Client: The target is the putative DNA polymerase III chi subunit HolC from Betaproteobacteria.
Target sequence: MSEVVFHTGIAEPLGFACRMLRKAYRQGARVVVTAPASTLVALDRALWTFDERDFVPHLRVSAANAGTAQAARTPIWLVDGEPPADAPDILLNLGGEVPASAARFSRVIEIVGDTPDEAGAARERWRTWKAHGMVPTHHSAAKN
Starting antibody Fv, VH then VL, each chain numbered sequentially: VH: QVQLLESGAELARPGASVKLSCKASGYTFAFSLNQWVRQRPGQGLEWIGAIAVFTGETRYSQKFKGKATLTADTSSSTASMQLSSLASEDSAVYYCARTHQEEKYWGQGTSVTVSS VL: DIQMTQSPSSLSASLGGKVTITCKANQDIDSKLAWYQHKPGKGPRLLIYYADNLDSGISSRFSGSGSGRDYSFSISNLEPEDAATYYCLQSHSPPRTFGGGTKLEIK

Backbone model:
């Protein structure tokens, strides 16, 4: 069964996501990011500027541009809603809903901020991942 | 070695447009970020905007929205900036930069002079 | 936009000396600050990133420090080639913004 790792209590979720995506990109991984639309706008902005010496290649992908050669070549996908069928099989969720296609992902990373509302929503997503047969595990932000 | 070669000096009248180019040589252009900065005479550096070369997506400083239009052509390894509705305050040296995998390179600068 | 107040606007110093330049942001920028050197006829040159990290190949005579809103940049053991204009640049919040610059003359 595939793993879901919850990183909880994250004071700066966007910065944390940027650093994780940079690491994944440098290791040759392909990742689809899901989040609420406003969070994707903020993450996209952060990815453009967070590193003076590097740029993490990424693309907003929807059903309209998912089958393109450009999308296929881009390592980091930012998706509002359900990931397209050809999306990367590593999911980074930044406060979005658990996808209906949850079981297809070989690896899932959940990033959870440090507010009570975010913690509560994350507990609901934890139960949803378990219902899809995934194995959630927990990492506290105190070590990041 | 990567080099960024900028196009030559431009002389224009007020209200005209010019297109500046920045060509990368040597290494891959595909996943680079190209940025544009200017310096007006006697002034400091101003950030204009950036383009993700492979996707064509752009970001602009608010001051330069409608003034600058950034494009890129991966087949020729060229990033371009069109400056429209030129005014005397647009007279400056314009620099391009490339950022890729912990390396940052700058072009030599292109002088634009707008005179009546 | 984040405003970067750079001081001084110019300064003059002797060979072998040390100078310090400051930048103050109008909000916390979480050390997302770079220092650039700019000489006429050349493109800007990255010296320091993330407030205190030297870029590859940059002399340890250059250093940076600071956090929050307040940042400093120093050059020790000044050499003739250090005559240039120096800029800070924040990358915490778009659009990226430069400080006003500091022109350094070596006498």
């Amino acid at each position: 069964m595939s793993e879901v790792v919850f990183h909880t209590g994250i004071a700066e979720p966007l910065g944390f996501a940027c650093r994780m995506l940079r690491k994944a990109y440098r290791q040759g991984a392909r990742v689809v990011v899901t989040a609420p639309a406003s969070t994707l706008v903020a993450l996209d902005r952060a990815l453009w500027t967070f590193d003076e010496r590097d740029f993490v290649p990424h693309l907003r992908v929807s059903a309209a541009n998912a089958g393109t050669a450009q999308a296929a070549r881009t390592p980091i996908w930012l998706v509002d809603g359900e990931p397209p069928a050809d999306a990367p099989d590593i999911l980074l969720n930044l406060g979005g809903e658990v996808p209906a296609s949850a079981a297809r992902f070989s690896r899932v990373i959940e990033i959870v901020g440090d507010t009570p509302d975010e913690a509560g929503a994350a507990r609901e997503r934890w139960r949803t991942w378990k219902a899809h047969g995934m194995v959630p595990t927990h990492h506290s932000a105190a070590k990041n | 070695q990567v080099q960024l070669l900028e196009s030559g000096a431009e002389l224009a009248r007020p209200g005209a447009s010019v297109k500046l180019s920045c060509k990368a040589s040597g290494y891959t252009f595909a996943f680079s970020l190209n940025q544009w900065v200017r310096q007006r005479p006697g002034q400091g550096l101003e950030w204009i905007g950036a383009i993700a070369v492979f996707t064509g997506e752009t970001r602009y400083s608010q001051k330069f929205k409608g003034k600058a239009t950034l494009t890129a052509d991966t087949s020729s390894s060229t990033a371009s900036m069109q400056l429209s509705s030129l005014a005397s305050e647009d007279s400056a040296v314009y620099y391009c930069a490339r950022t890729h995998q912990e390396e940052k390179y700058w072009g030599q600068g292109t002088s634009v002079t707008v005179s009546s | 936009d984040i405003q970067m107040t750079q001081s001084p606007s110019s300064l003059s110093a002797s060979l072998g000396g040390k100078v310090t330049i400051t930048c103050k942001a109008n909000q916390d920028i979480d050390s997302k600050l770079a220092w650039y050197q700019h000489k006429p006829g050349k493109g800007p040159r990255l010296l320091i990133y993330y407030a205190d990290n030297l870029d590859s190949g940059i002399s340890s005579r250059f250093s940076g420090s600071g956090s929050g809103r307040d940042y400093s940049f120093s050059i020790s053991n000044l050499e003739p080639e250090d005559a240039a204009t120096y800029y800070c640049l924040q990358s915490h919040s778009p659009p990226r913004t430069f400080g006003g610059g500091t022109k350094l003359e070596i006498k």
All structures here, and every gain, loss or neutral result, are computational estimates, not measurements.

Client: Start with H:T55M in CDR-H2. What does swapping a small polar threonine for methionine do?

Consultant: The calculation strongly disfavors it, so the parent sequence stays as it is. H:Thr55 hydrogen-bonds to target Gln70 through its backbone, and the mutant has no reliable modelled pose to show what replaces that. Since the bond doesn't use the side chain, the likelier problem is the bulk of methionine.

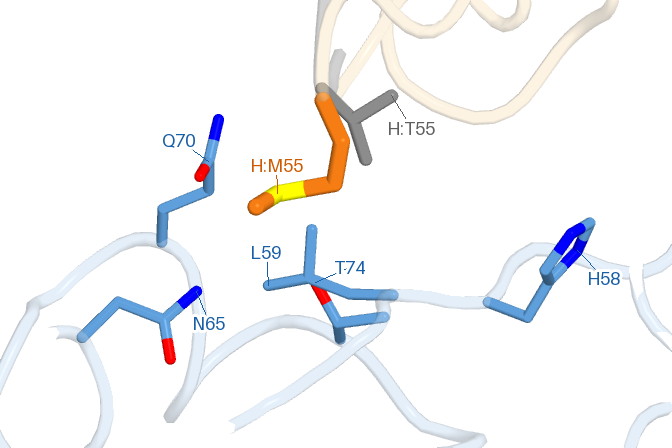
Close-up of H:T55M laid onto the parent pose, with the old side chain gray, the new one orange and target His58, Leu59, Asn65, Gln70 and Thr74 blue. Each close-up shows one of several predicted models, with close polar atoms joined by dashes; only those that persist from model to model count as bonds in the text.

Client: On the light chain, what about L:Y50N in CDR-L2?

Consultant: It is predicted to be neutral, and the mutation isn't carried forward. The L:Tyr50 side chain hydrogen-bonds to the backbone of target Phe50, whereas L:Asn50 only grazes that residue. Losing the bond at no visible cost suggests that it adds little in the model.

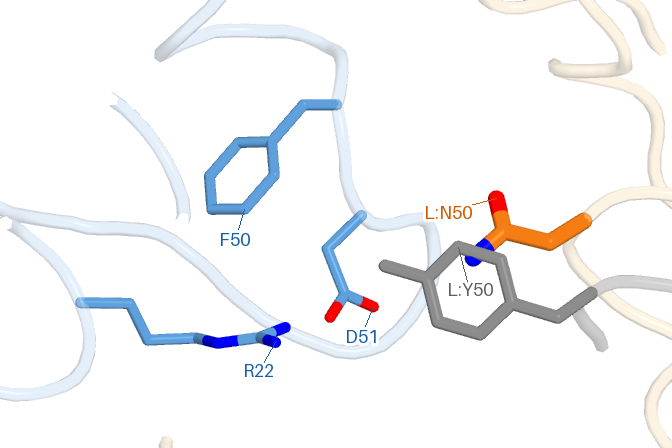
Close-up of L:Y50N with target Arg22, Phe50 and Asp51.

Client: Back in CDR-H2, does H:A52L help by offering more hydrophobic surface?

Consultant: No, the mutant scores far below the parent sequence. H:Ala52 nestles against target Trp48 and Phe55, two large aromatic residues. With leucine the model finds no dependable pose, perhaps because the space beside those rings suits only a small side chain.

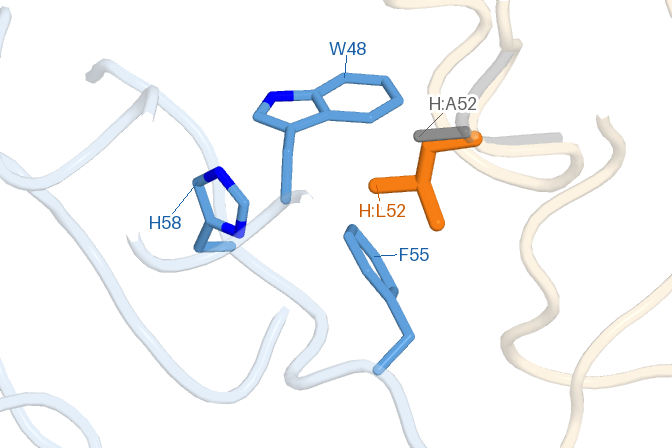
Close-up of H:A52L with target Trp48, Phe55 and His58.

Client: H:L33M in CDR-H1 keeps the residue hydrophobic. Is that enough?

Consultant: Apparently not: by the model, this mutant is much less likely to bind. H:Leu33 also sits against target Trp48 and Phe55, and the predicted placement becomes unreliable with methionine. Both side chains are hydrophobic, so the shape of leucine probably matters here.

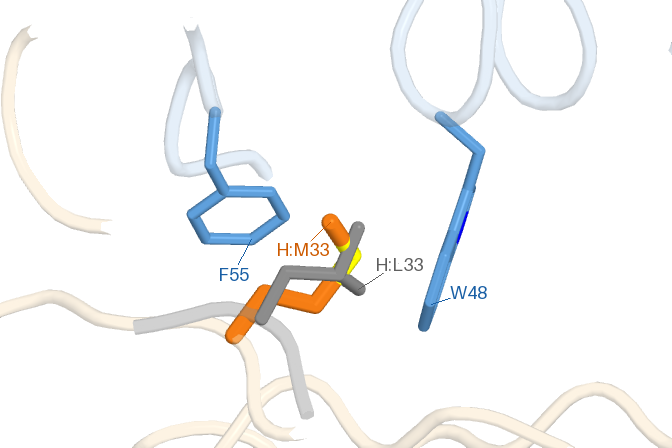
Close-up of H:L33M with target Trp48 and Phe55.

Client: And an aromatic at the same position, H:L33F?

Consultant: That mutation is also predicted to be strongly deleterious, and the parent sequence keeps H:Leu33. The contacts at stake are again those with Trp48 and Phe55, and again no trustworthy pose emerges. A ring facing aromatic target residues might sound attractive, but the result fits the same inference, that this spot is particular about shape.

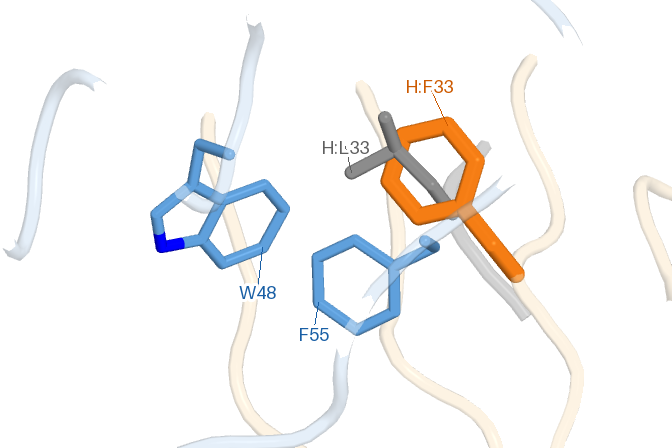
Close-up of H:L33F with target Trp48 and Phe55.

Client: In CDR-H3, H:T99A only trims a side chain. How does it fare?

Consultant: It scores far below the parent sequence. H:Thr99 rests on target Arg53 and Asp54, and the alanine version has no pose firm enough to read. Alanine is smaller and lacks the hydroxyl, so it probably fills this polar site less well.

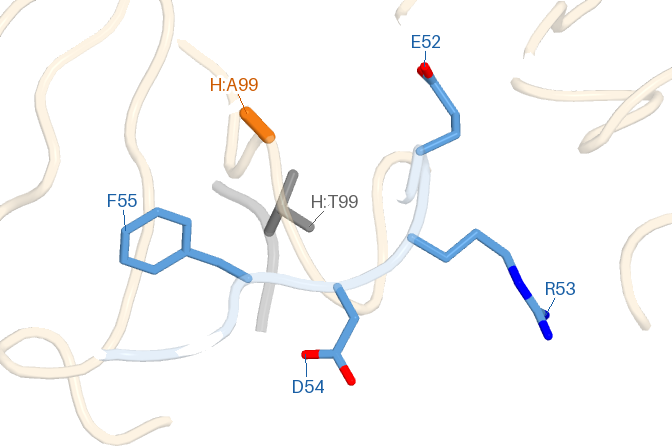
Close-up of H:T99A laid onto the parent pose, with target Glu52, Arg53, Asp54 and Phe55.

Client: Return to L:50. If asparagine is polar, what does the hydrophobic L:Y50L do?

Consultant: The calculation sees no real difference from the parent sequence, which still stands. The hydrogen bond from L:Tyr50 to the Phe50 backbone goes, and L:Leu50 makes only slight contact with target Phe50 and Asp51. Polar or hydrophobic, the replacement is tolerated, which suggests a position of little weight.

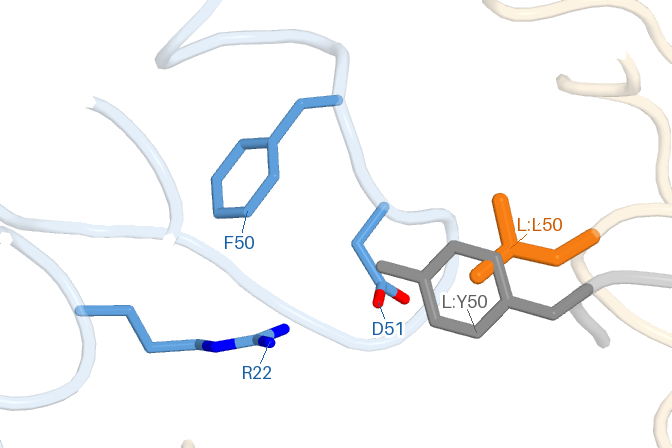
Close-up of L:Y50L with target Arg22, Phe50 and Asp51.

Client: What happens at the tip of CDR-H2 with H:F54N, an aromatic exchanged for a small polar residue?

Consultant: This one is strongly favored by the calculation, and H:Asn54 enters the parent sequence. H:Phe54 lies against target Arg73; H:Asn54 instead hydrogen-bonds to target Thr74. A polar side chain plausibly suits this polar patch better than an aromatic ring. CDR-H3 shifts too: H:His100 gains a hydrogen bond to target Tyr25 and H:Gln101 packs against it, while H:Glu103 loses a backbone-to-backbone bond with Arg53. The gain may therefore not come from position 54 alone.

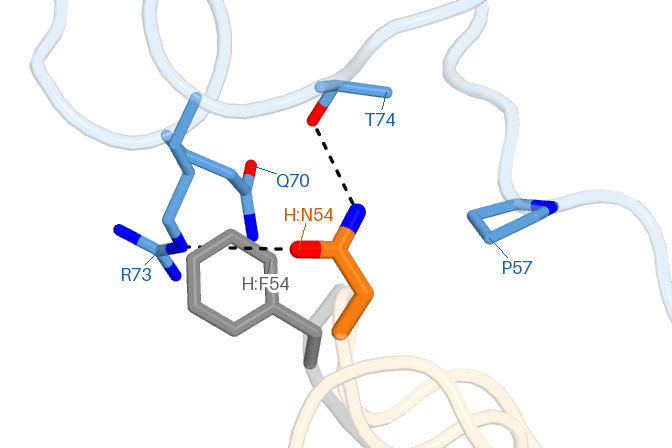
Close-up of H:F54N with target Pro57, Gln70, Arg73 and Thr74.

Client: With H:Asn54 in place, does H:A50V in CDR-H2 improve the packing?

Consultant: The mutant is far less likely to bind, by the model. H:Val50 still packs on target Trp48, as H:Ala50 does, and there are even new hydrogen bonds, from H:Asn54 to the His58 backbone and from L:Tyr50 to the Phe50 backbone. L:Tyr49, however, loses its packing on target Glu52. The extra bulk beside Trp48 is a possible cause, though the contacts don't account for so large a drop.

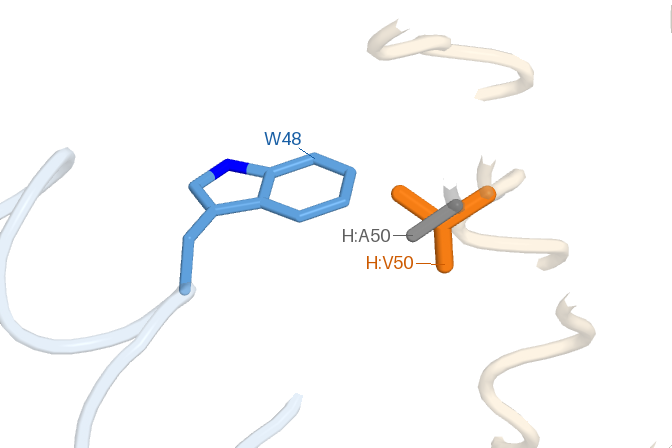
Close-up of H:A50V with target Trp48.

Client: L:A34L in CDR-L1 also adds bulk. What is the result?

Consultant: It is plainly disfavored, and the parent sequence keeps L:Ala34. Both side chains pack on target Glu52, but the surroundings rearrange. H:Lys104 loses its salt bridge with Glu52, and L:Tyr36 loses both its hydrogen bond and its packing there. New hydrogen bonds to Glu52 from L:Leu33, L:Tyr50 and L:Ser91 don't make up for this in the prediction. A larger hydrophobic group probably crowds the acidic residue's polar partners.

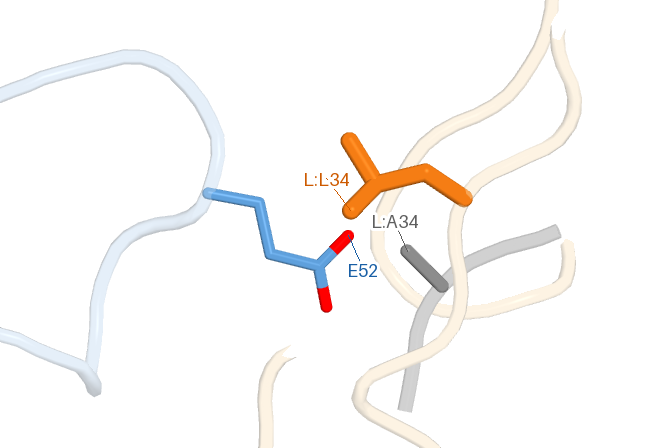
Close-up of L:A34L with target Glu52.

Client: How much does the arginine in CDR-H2 matter? Take H:R59G.

Consultant: A great deal, by the model: the mutant scores far below the parent sequence. H:Arg59 forms a salt bridge with target Asp44 and packs on Trp48, while H:Gly59 just brushes Trp48. Removing the positive charge opposite an aspartate is the likely reason. Hydrogen bonds gained elsewhere, by H:Asn54, H:Glu103 and L:Ser91, don't rescue the prediction.

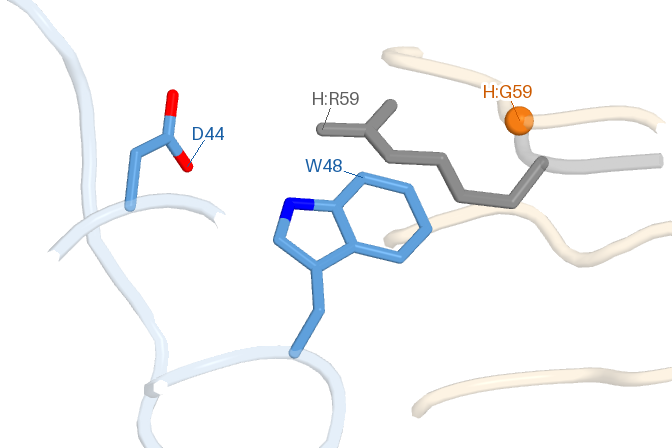
Close-up of H:R59G with target Asp44 and Trp48.

Client: H:K104F removes a positive charge from CDR-H3. Does it cost as much?

Consultant: On the contrary, it is predicted to be beneficial, and H:Phe104 joins H:Asn54 in the parent sequence. This is surprising, because H:Lys104 has a salt bridge with target Glu52 and a hydrogen bond to its backbone, whereas H:Phe104 only skims Glu52 and Arg53. The listed contacts don't explain the gain; they show only that the salt bridge is dispensable in the model.

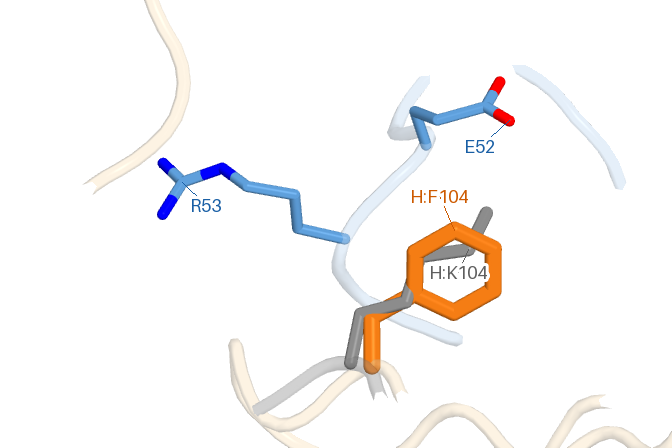
Close-up of H:K104F with target Glu52 and Arg53.

Client: Next in CDR-H3 is H:Q101R, a longer and charged side chain. What does the model say?

Consultant: It is strongly disfavored. H:Gln101 packs on target Tyr25 and hydrogen-bonds to Asp54 through its backbone. H:Arg101 has neither contact, and merely touches Tyr25 and Arg26. Bringing a positive charge near Arg26 is probably unfavorable. L:Tyr49 and L:Pro94 also lose packing, on Glu52 and Arg45, while H:Phe31 picks up Arg73.

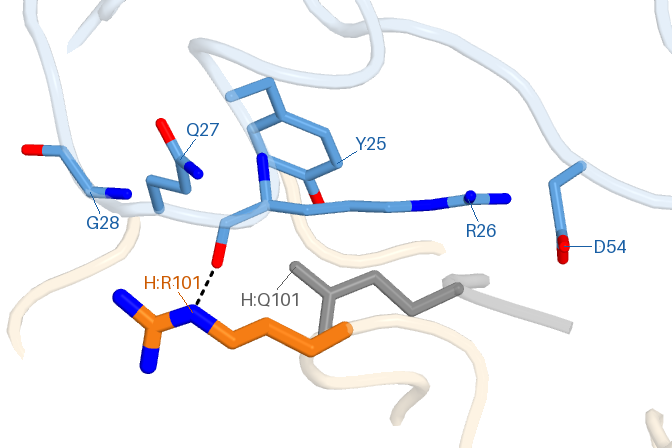
Close-up of H:Q101R with target Tyr25, Arg26, Gln27, Gly28 and Asp54.

Client: And its neighbor, H:E102L, which removes a negative charge?

Consultant: The mutant scores clearly below the parent sequence, so H:Glu102 stays. It makes salt bridges with target Arg26 and Arg53. H:Leu102 still packs on both and keeps the backbone-to-backbone hydrogen bond with Arg53, but it cannot pair with their charges, which probably explains the loss. New contacts from H:Phe31 to Pro75 and from H:Asn54 to the His58 backbone don't compensate.

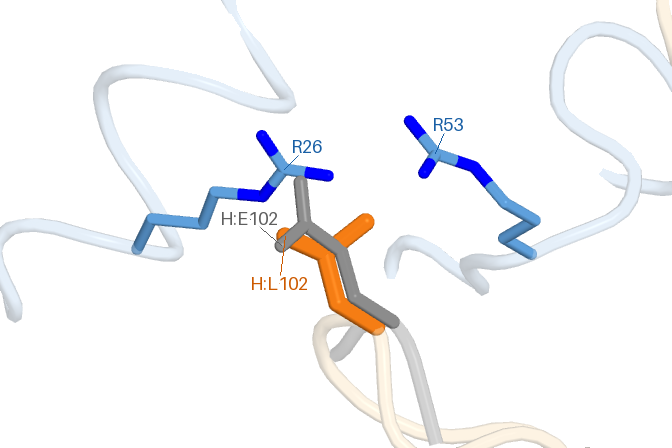
Close-up of H:E102L with target Arg26 and Arg53.

Client: In CDR-L3, does L:H92Y gain anything from a larger aromatic?

Consultant: It is predicted to be neutral, and the parent sequence is unchanged. L:His92 has only a glancing contact with target Arg45; L:Tyr92 adds an equally light one with Thr49, and nearby L:Pro94 now packs on Trp48. Such small changes fit a position at the margin of the interface.

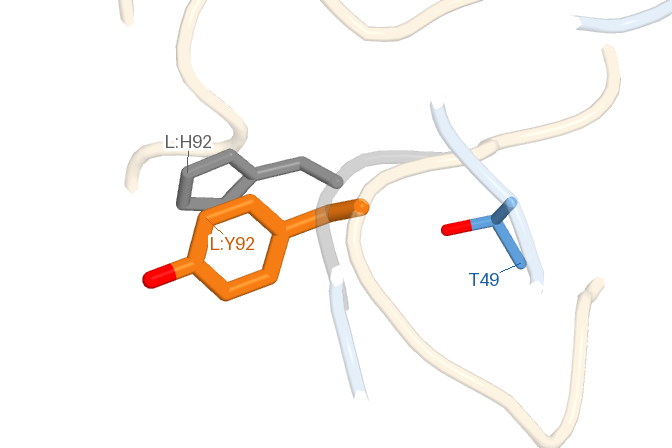
Close-up of L:H92Y with target Thr49.

Client: L:L89N, also in CDR-L3, trades a hydrophobic residue for a polar one. Is it tolerated?

Consultant: No, the calculation puts it far below the parent sequence. Yet L:Leu89 only lightly touches target Glu52, and the mutant yields no pose that can be relied on. The contacts leave a drop of this size unexplained.

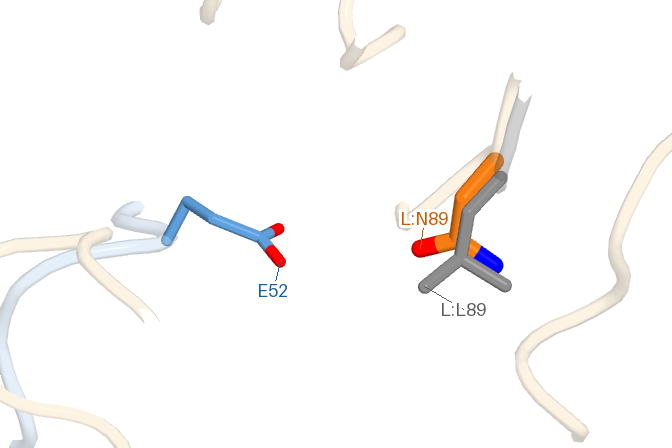
Close-up of L:L89N laid onto the parent pose, with target Glu52.

Client: What about L:P94N, in the same loop?

Consultant: It is predicted to be strongly deleterious, so L:Pro94 remains. That proline packs on target Arg45, and with asparagine no convincing pose is found. Losing the proline's nonpolar surface may be part of the reason.

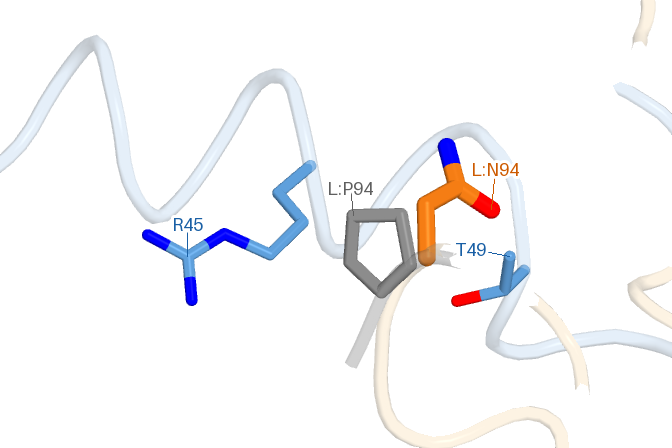
Close-up of L:P94N laid onto the parent pose, with target Arg45 and Thr49.

Client: Which sequence comes out best overall?

Consultant: The one carrying H:F54N/K104F, which scores far above the starting antibody in the calculation.
Final sequence, VH then VL: VH: QVQLLESGAELARPGASVKLSCKASGYTFAFSLNQWVRQRPGQGLEWIGAIAVNTGETRYSQKFKGKATLTADTSSSTASMQLSSLASEDSAVYYCARTHQEEFYWGQGTSVTVSS VL: DIQMTQSPSSLSASLGGKVTITCKANQDIDSKLAWYQHKPGKGPRLLIYYADNLDSGISSRFSGSGSGRDYSFSISNLEPEDAATYYCLQSHSPPRTFGGGTKLEIK

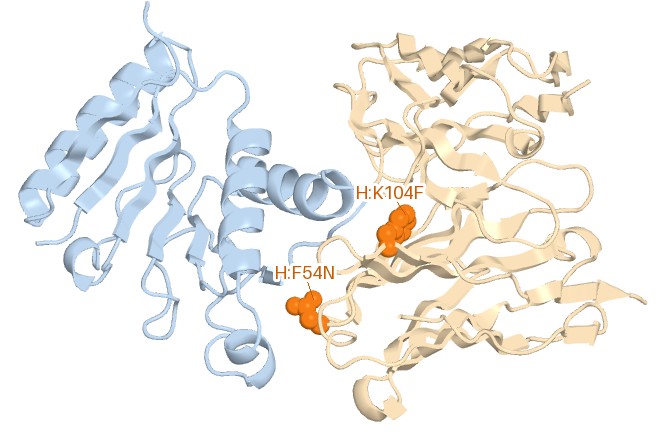
The whole final complex, with the target pale blue, the binder pale orange and the side chains that differ from the start shown as orange spheres.

Client: So what does this target want from a binder?

Consultant: The predictions favor a close hydrophobic fit around target Trp48 and Phe55: leucine at H:33 and alanine at H:50 and H:52, with no added bulk. They favor charges that match the target's: H:Arg59 facing Asp44, and H:Glu102 facing Arg26 and Arg53. Not every salt bridge is worth keeping, though, since H:Phe104 outscores the lysine that pairs with Glu52.

Around Arg73 and Thr74, a small polar residue at H:54 is preferred to phenylalanine. H:Thr55, H:Thr99 and H:Gln101 are best kept, and an arginine at H:101, close to Arg26, is best avoided. On the light chain, the model favors small L:Ala34 beside Glu52, L:Pro94 against Arg45, and L:Leu89 for reasons the contacts don't show. L:50 and L:92 tolerate the changes tried, so they offer freedom but no predicted gain so far.